Changing a nanobody at its interface with a Legionella DUF2384 protein

The starting design is a nanobody (VHH) that sits against its target with both its CDR loops and one face of its framework. The target is a DUF2384 domain-containing protein from Legionella, possibly represented here by a single domain. All structures and outcomes described are computed predictions, not laboratory measurements.

Target sequence: MQTNIRSLQSIPDEVVWKSLTNLVERFDLKESEARILMGDMPRSTYTSHKAKLNRDQKERVSYLLGIYKSLRILFEDGEQARTWINRKNDLPPFKGLTPKEYMLEGGMVRLADVRKFLDFWRGY

Starting nanobody: DVQLQESGGGLVQAGGSLRLSCAASGSIDSFRVTGWWRQAPGKEREFVARITRGGSTLLADSVKGRFTISIDSAENTLALQMNRLKPEDTAVYYCFAIGSGEYWGQGTQVTVSS

Predicted structure:
């Protein structure tokens, strides 16, 4: 039961930072948006790319990575996959927000909601 | 430029059946996911069913055992067979597809009278 928790925490911080950097590029996130998605990470901590990351921060990167991977499975066109979070979505839970706006307005639960939404549609 | 068009909606008495169809301007088999959402008056749009290109299906709990989703490759359509209809199934039903992007039909009205 605790294997996943310890496995996540055992991932080197530098690997998680690299994943976050790649996700920021793929989703074309602003620095302010990335910091919010990381739980209101202070700017100096973010720009260092060397700070120790806590379990919450590593989980947030894991959710974002899962969202990106699900999008690449669902959409054949990479640009459609990368831009999805910026397109208004009338479906629950978004209700007219973009998925990015939805995630920025809440905590980790909202990241999980987006991943669940996409996992719901995944097949194969 | 993909176009989706629903048909088969109408008025039916509770306990009855309807079959919805969704025609695509391109090959229906080319989409990774196709399915149905519905929206009742004054409510949010809700998921009904989806089918993947590999044939894997998922249905909302509220319709399991009553609705069946399928692809008819010969007719190039997505179908939703709706049995034992209830008044709460009254809604506009929208076809959707995911492939190079996401696509939606205009909707077809289903009204179930008690």
């Amino acid at each position: 039961m605790q294997t996943n928790i310890r496995s996540l925490q055992s991932i080197p911080d530098e690997v998680v930072w690299k994943s976050l950097t790649n996700l920021v590029e793929r989703f074309d996130l602003k620095e302010s948006e990335a910091r919010i998605l990381m739980g209101d990470m202070p700017r100096s901590t973010y720009t260092s790319h060397k700070a120790k990351l806590n379990r919450d921060q590593k989980e947030r990167v894991s959710y974002l990575l899962g969202i990106y991977k699900s999008l690449r499975i669902l959409f054949e066109d990479g640009e459609q996959a990368r831009t999805w979070i910026n397109r208004k979505n009338d479906l629950p839970p978004f209700k007219g927000l973009t998925p990015k706006e939805y995630m920025l307005e809440g905590g980790m639960v909202r990241l999980a909601d987006v991943r669940k939404f996409l996992d719901f549609w995944r097949g194969y | 430029d993909v176009q989706l068009q629903e048909s088969g909606g109408g008025l039916v008495q509770a306990g009855g059946s309807l079959r919805l169809s969704c025609a695509a301007s391109g090959s229906i088999d080319s989409f990774r996911v196709t399915g149905w959402w519905r929206q009742a008056p004054g409510k949010e749009r809700e998921f009904v069913a989806r089918i993947t290109r590999g044939g894997s299906t998922l249905l909302a709990d509220s319709v399991k055992g009553r609705f069946t989703i399928s692809i008819d490759s010969a007719e190039n359509t997505l179908a939703l067979q709706m049995n034992r209809l209830k008044p709460e199934d009254t809604a506009v039903y929208y076809c959707f597809a995911i492939g190079s992007g996401e696509y939606w039909g205009q909707g077809t009205q289903v009204t179930v009278s008690s």

Residues are numbered sequentially along each chain, not by an antibody scheme. The binder's framework residues Trp37, Arg45, Phe47 and Trp104, with Leu58 of CDR2, cover a hydrophobic patch formed by target Leu91, Pro92, Phe117, Phe120 and Trp121. In CDR3, Ile98 rests on target Leu74, Phe75 and Trp121. Salt bridges join binder Arg32 and Arg53 to target Glu76, binder Glu44 to target Lys95, and binder Glu102 to target Arg87.

Each step changes the template, meaning the best design so far, and is compared with it.

Step 1. With I98V in CDR3, predicted binding is essentially unchanged. Valine is one carbon smaller than the isoleucine that lies against target Leu74, Phe75 and Trp121, and keeps its branched, hydrophobic character. The variant has no reliable modelled pose, however, so whether it fills the same space is uncertain. The template keeps Ile98.

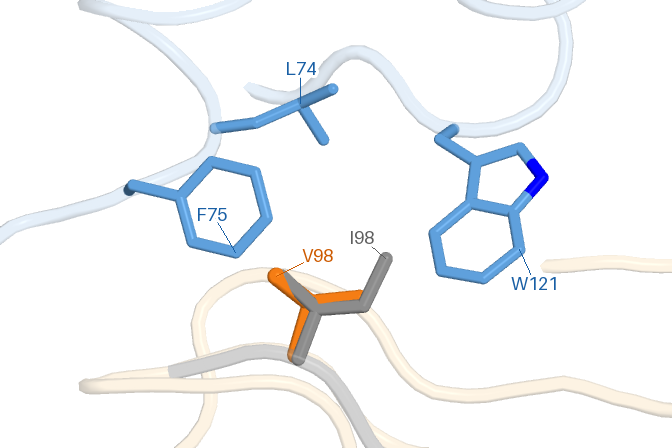
Binder change I98V beside target Leu74, Phe75 and Trp121, with the old side chain gray, the new one orange and target residues blue. Here and below, any dashes link polar atoms that lie close in one sampled model; the discussion ignores those that don't recur across predictions.

Step 2. The pair T57I in CDR2 and G101R in CDR3 is predicted to bind more tightly. Binder position 57 makes no steady target contact as either residue. Gly101 only grazes target Phe75 and Gln80, whereas Arg101 packs against both, despite the nearby positive charge of target Arg87. Binder Glu102 meanwhile loses its contact with Phe75. The arginine's reach is a plausible source of the gain, but this step cannot separate the two changes. Both enter the template.

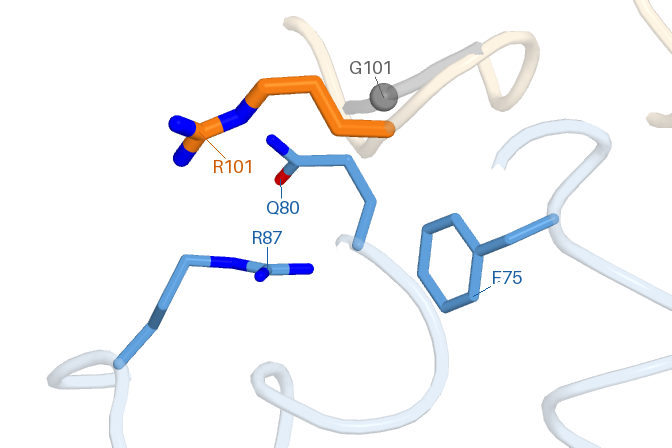
G101R with target Phe75, Gln80 and Arg87.

Step 3. E102R in CDR3 is predicted to destabilize the complex severely. Binder Glu102 forms a salt bridge with target Arg87, and the arginine variant cannot be placed with confidence. Reversing the charge probably turns attraction into repulsion, right beside the binder's own Arg101. Glu102 stays.

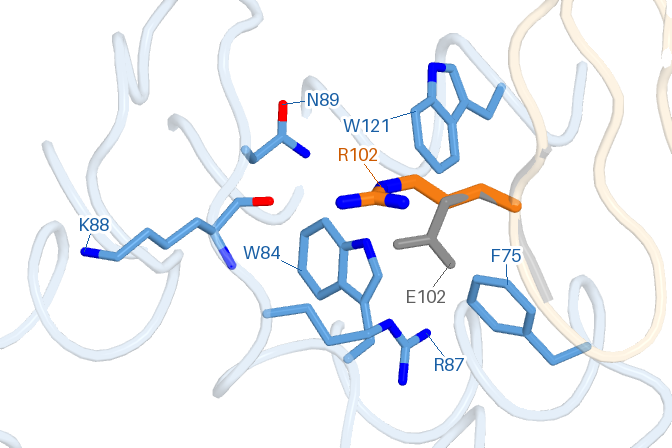
E102R laid onto the earlier design's pose, with target Phe75, Trp84, Arg87 and Trp121 among the residues drawn.

Step 4. R50M in CDR2 underperforms in silico. Binder Arg50 only brushes the target's C-terminal stretch, Phe120 to Tyr124, and the methionine variant has no dependable pose. Such light contacts do not explain the loss, and the template retains Arg50.

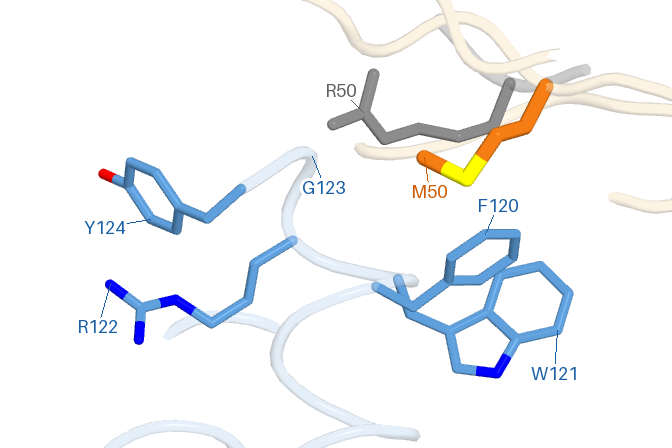
R50M beside target residues Phe120 to Tyr124.

Step 5. R101Q scores far below the template. Binder Arg101 lies against target Phe75 and Gln80, while the glutamine variant yields no trustworthy pose. Removing a positive charge near target Arg87 might seem helpful, but the result suggests that what arginine supplies outweighs any repulsion. The change is dropped.

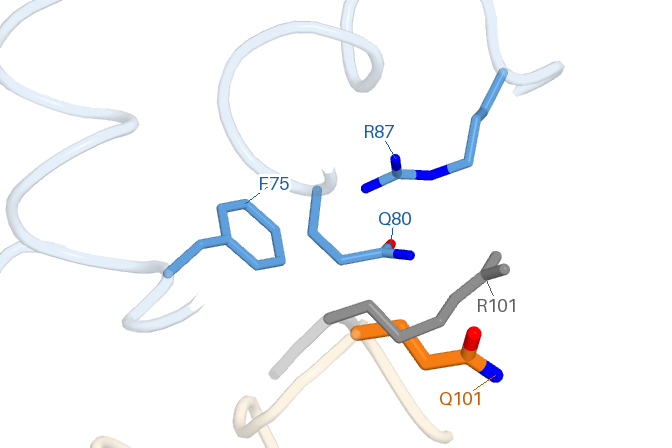
R101Q with target Phe75, Gln80 and Arg87.

Step 6. With S100D in CDR3, predicted binding is reduced. Both serine and aspartate sit at the fringe of target Phe75, Glu76, Asp77 and Gln80, and elsewhere binder Arg32 loses its packing on target Leu74. A new negative charge beside the acidic Glu76 and Asp77 is a likely cause. Ser100 is kept.

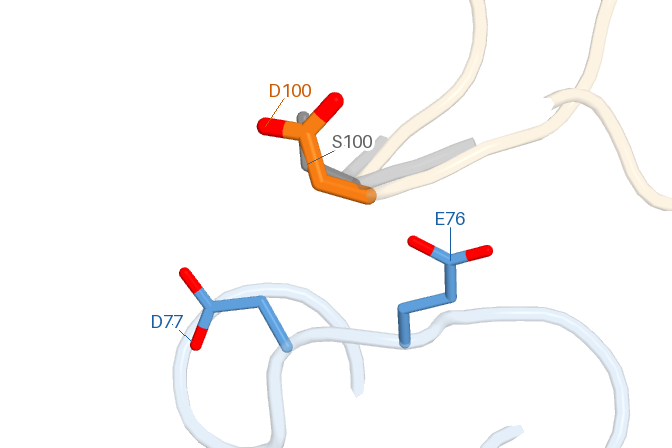
S100D near target Glu76 and Asp77.

Step 7. Together, V33F in CDR1 and R101N are predicted to bind much more weakly. In the template, Val33 touches target Trp121 and Arg101 touches target Phe75 and Gln80. No pose of the variant is reliable. Phenylalanine may crowd its site and asparagine may be too short, but their effects cannot be told apart. Neither is carried forward.

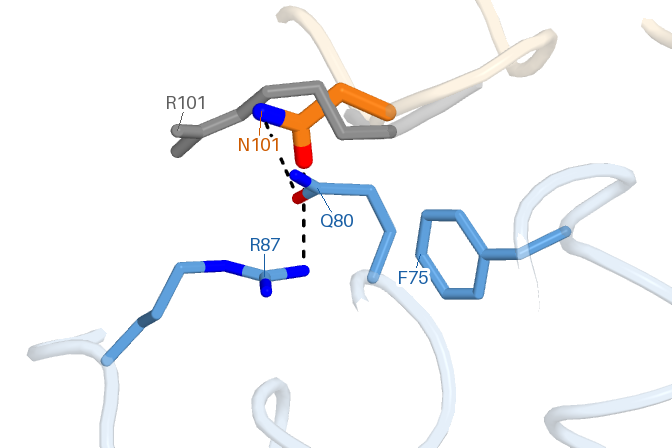
R101N with target Phe75, Gln80 and Arg87.

Step 8. R101S scores below the template. Serine lacks the long side chain that binder Arg101 lays against target Phe75 and Gln80, and the variant's pose is uncertain. Length alone cannot be the explanation, because the longer glutamine fares worse still in step 5. Arg101 remains.

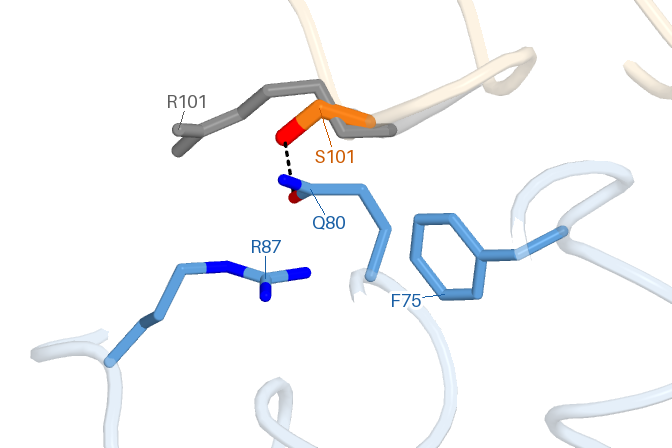
R101S with target Phe75, Gln80 and Arg87.

Step 9. G99S in CDR3 leaves predicted binding about where it was. Both residues make a backbone-to-backbone hydrogen bond with target Glu76, which requires no particular side chain. Nearby, binder Arg101 trades its packing on target Phe75 for packing on Arg87, and binder Val33 loses its packing on target Trp121. The rearrangement brings no net benefit, so Gly99 stays.

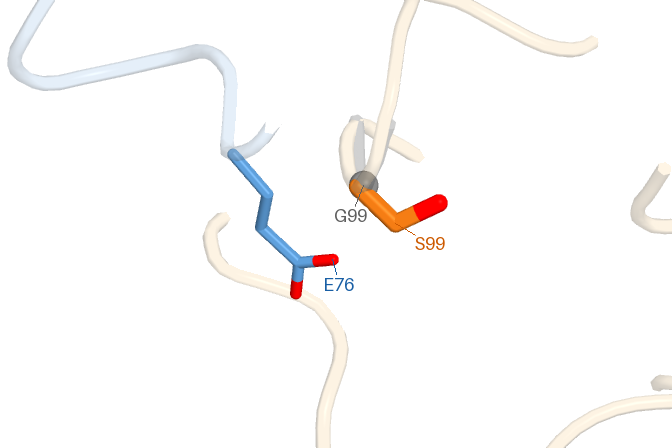
G99S beside target Glu76.

Step 10. S30R in CDR1 scores level with the template. Like serine, arginine makes only glancing contact with target Glu76 and forms no salt bridge, while binder Arg101 loses its packing on target Phe75. An opposite charge in the neighborhood apparently adds little unless it engages its partner. The template is unchanged.

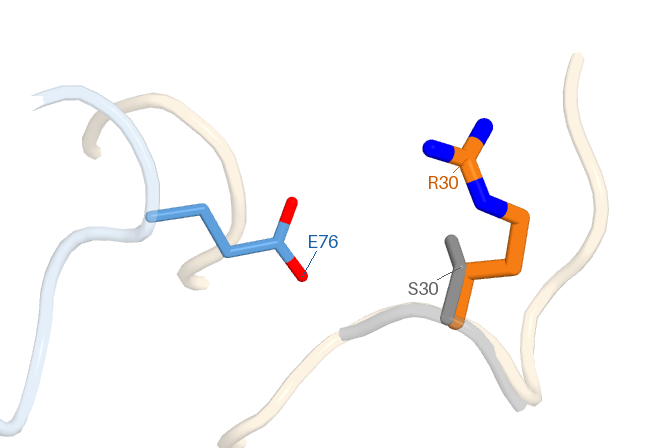
S30R near target Glu76.

Step 11. G99Y is predicted to bind far more tightly. Binder Tyr99 keeps the backbone hydrogen bond to target Glu76 and also packs against that residue. Binder Arg101 and Val33 undergo the same contact changes as in step 9, where there is no gain. The benefit therefore probably comes from the broad aromatic side chain covering Glu76. Tyr99 joins the template.

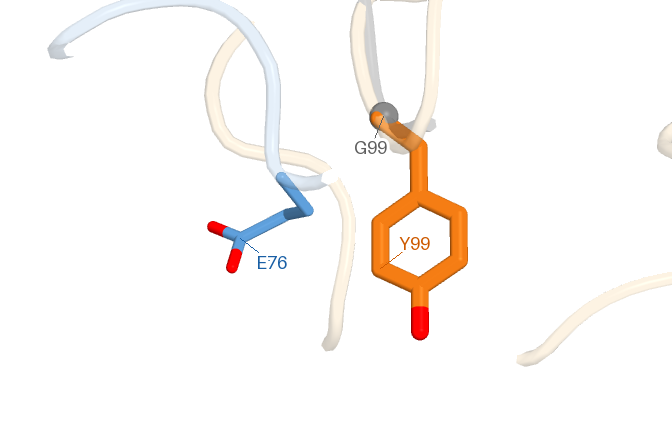
G99Y beside target Glu76.

Step 12. R32Y in CDR1 underperforms badly in silico. Binder Arg32 hydrogen-bonds to the backbone of target Ile73, packs against Ile73 and Leu74, and forms a salt bridge with Glu76. Tyrosine lies on Leu74, Phe75 and Glu76 but makes neither polar interaction, and the bridge from binder Arg53 to Glu76 also disappears. In this template, ring packing seems a poor exchange for that polar network. Arg32 is retained.

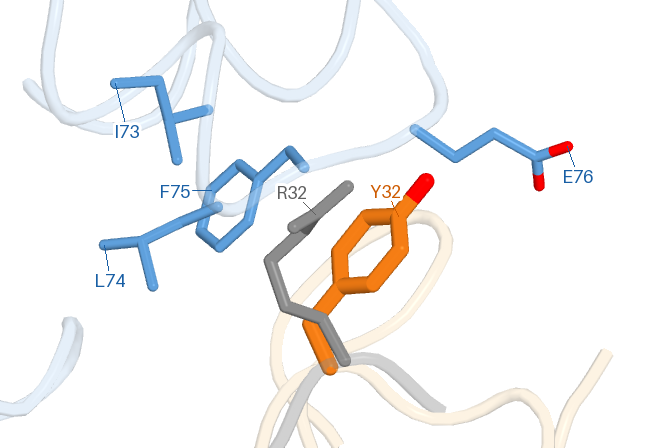
R32Y with target Ile73, Leu74, Phe75 and Glu76.

Step 13. Combining Y99A with E102W is predicted to destabilize the complex greatly. Alanine removes the binder ring that covers target Glu76. Tryptophan replaces a glutamate that pairs with target Arg87 and by now also touches target Trp121. Either loss could matter, and the variant gives no dependable pose to examine. Both changes are discarded.

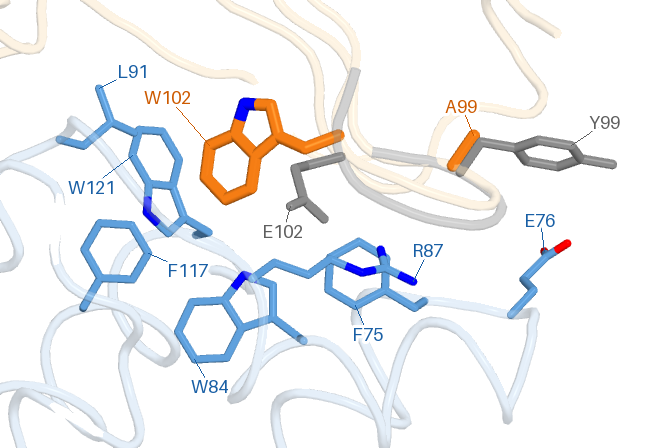
Y99A and E102W with target residues including Glu76, Trp84, Arg87 and Trp121.

Step 14. With V33Q, predicted binding is improved. Binder Val33 now makes only faint contact with target Leu74 and Trp121, whereas the longer, polar glutamine hydrogen-bonds to the backbone of Trp121. Elsewhere, binder Arg32 gains a hydrogen bond to the backbone of target Leu74, and binder Trp37 and Phe96 gain packing on target Phe120 and Trp121, respectively. The new bond may seat the whole face more closely. Gln33 is carried forward.

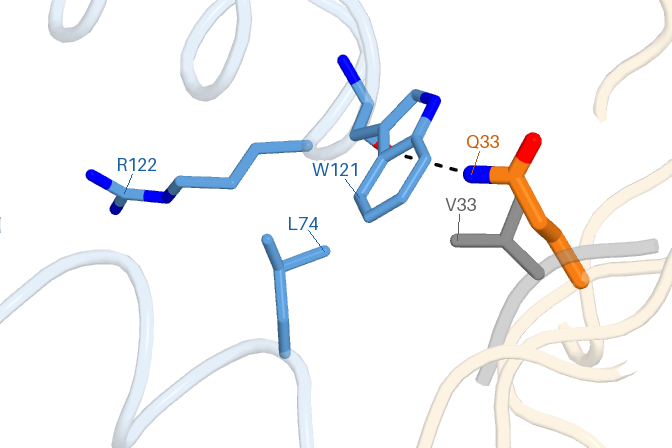
V33Q with target Leu74, Trp121 and Arg122.

Step 15. R32Y, made on the Gln33 template, outperforms it in silico. Here binder Arg32 packs on target Ile73 and Leu74 and hydrogen-bonds to their backbones, but has no salt bridge to Glu76. Tyrosine keeps the packing, extends it to target Arg122 and hydrogen-bonds to that residue's backbone. Only position 33 differs from step 12, so the neighbor reverses the outcome, probably by leaving arginine less to lose and giving the ring a different seat. Tyr32 enters the template.

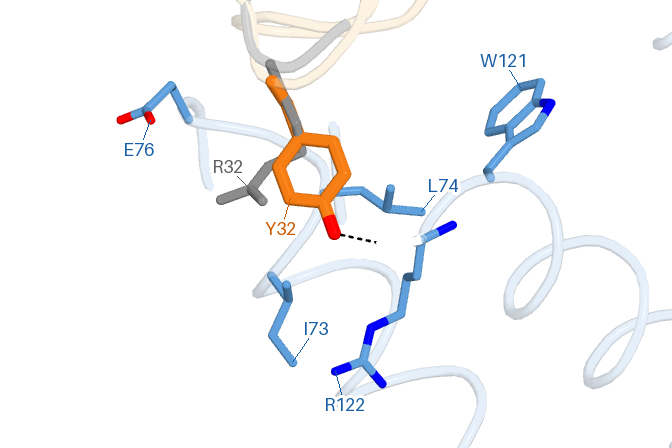
R32Y with target Ile73, Leu74, Glu76, Trp121 and Arg122.

Step 16. F96I, at the base of CDR3, is predicted to bind far more weakly. Binder Phe96 rests against target Trp121, and the isoleucine variant cannot be positioned reliably. Hydrophobicity alone appears insufficient: a flat ring may be needed to meet the tryptophan or to support the binder's own loop. Phe96 stays.

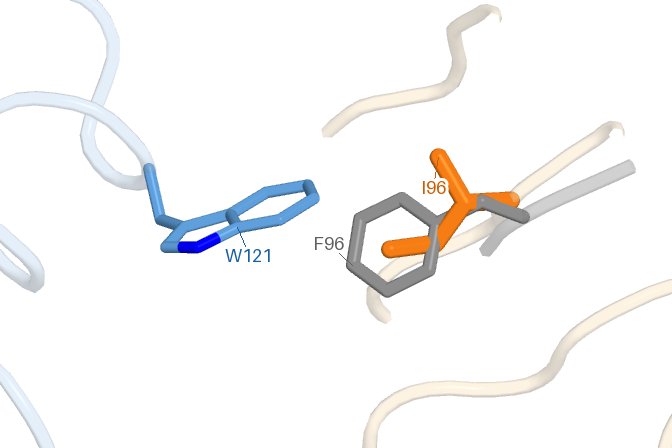
F96I beside target Trp121.

Step 17. Y32F makes no appreciable difference to predicted binding. Phenylalanine preserves the packing on target Ile73, Leu74 and Arg122 but, lacking the hydroxyl, loses the hydrogen bond to the Arg122 backbone. This suggests that the ring does most of the work at binder position 32. The template keeps Tyr32.

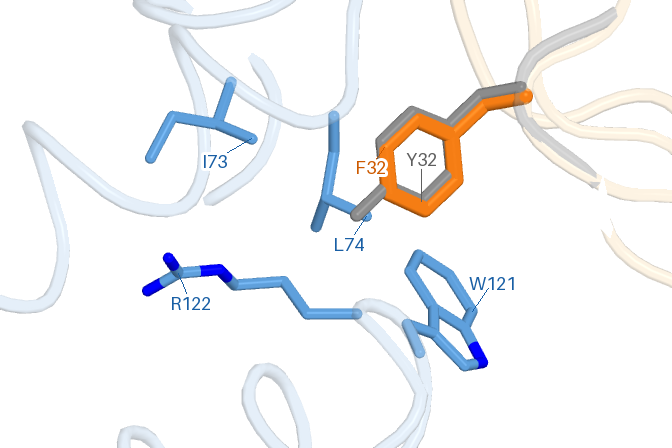
Y32F with target Ile73, Leu74, Trp121 and Arg122.

Step 18. L58V in CDR2 scores about the same as the template. The shorter valine gives up leucine's contact with target Phe120, while binder Arg50 gains a hydrogen bond to the Phe120 backbone. The two effects may cancel, or the leucine contact may simply count for little. Leu58 is kept.

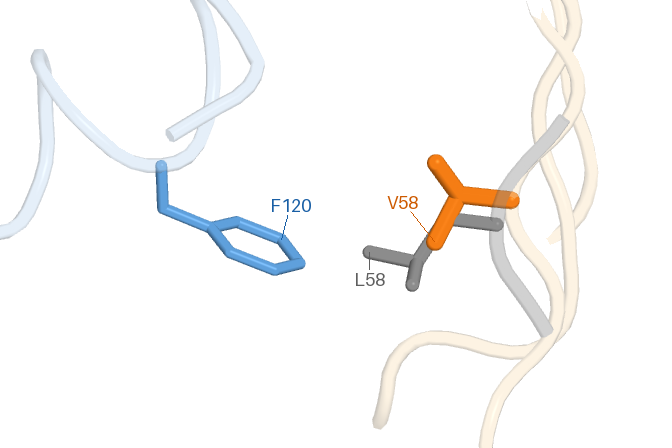
L58V beside target Phe120.

Step 19. R101S, made on the present template, is predicted to bind more weakly. Binder Arg101 packs on target Gln80 and Arg87. Serine hydrogen-bonds to both, still touches Gln80 and removes the like-charge pairing, but loses the packing on Arg87. The surface that arginine covers seems to be worth more than these small polar gains. Arg101 stays.

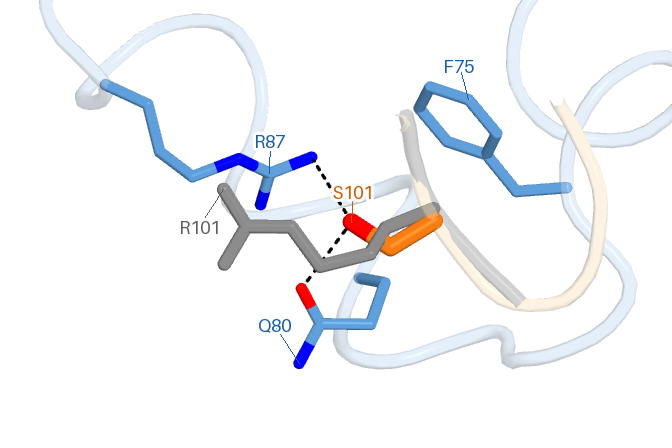
R101S with target Phe75, Gln80 and Arg87.

The best design overall is the template from step 15, carrying R32Y, V33Q, T57I, G99Y and G101R. It scores far above the starting design, and its interface is modelled with confidence.

Final nanobody: DVQLQESGGGLVQAGGSLRLSCAASGSIDSFYQTGWWRQAPGKEREFVARITRGGSILLADSVKGRFTISIDSAENTLALQMNRLKPEDTAVYYCFAIYSREYWGQGTQVTVSS

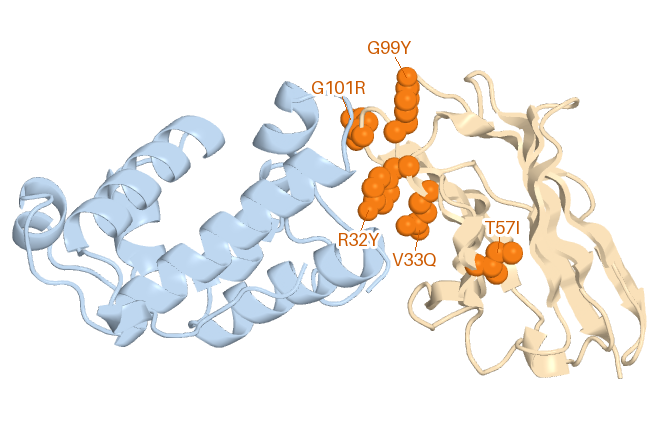
The whole final complex, with the target pale blue, the binder pale orange and side chains that differ from the start as orange spheres.

Against this target, the predictions favor a binder that covers the hydrophobic surface around target Leu74, Phe75, Leu91, Phe120 and Trp121. Binder Ile98 and the framework residues Trp37, Arg45, Phe47 and Trp104 supply much of that cover, although these framework positions remain untested. Position 96 does much better with phenylalanine than with isoleucine, while position 58 tolerates a smaller side chain.

Around this core, the predictions favor tyrosine at binder position 99, against target Glu76, and glutamine at 33, reaching the backbone of target Trp121. With Gln33 present, position 32 is best served by an aromatic ring, either tyrosine or phenylalanine; with Val33, arginine is much preferred to tyrosine. Arginine at 101 beats every replacement tried, and glutamate at 102 suits target Arg87. The salt bridges from binder Arg53 to target Glu76 and from binder Glu44 to target Lys95 are present in both the starting and final designs.

The predictions argue against a positive charge at binder position 102, a negative charge at 100, methionine in place of Arg50, and short polar residues at 101, even when these add hydrogen bonds.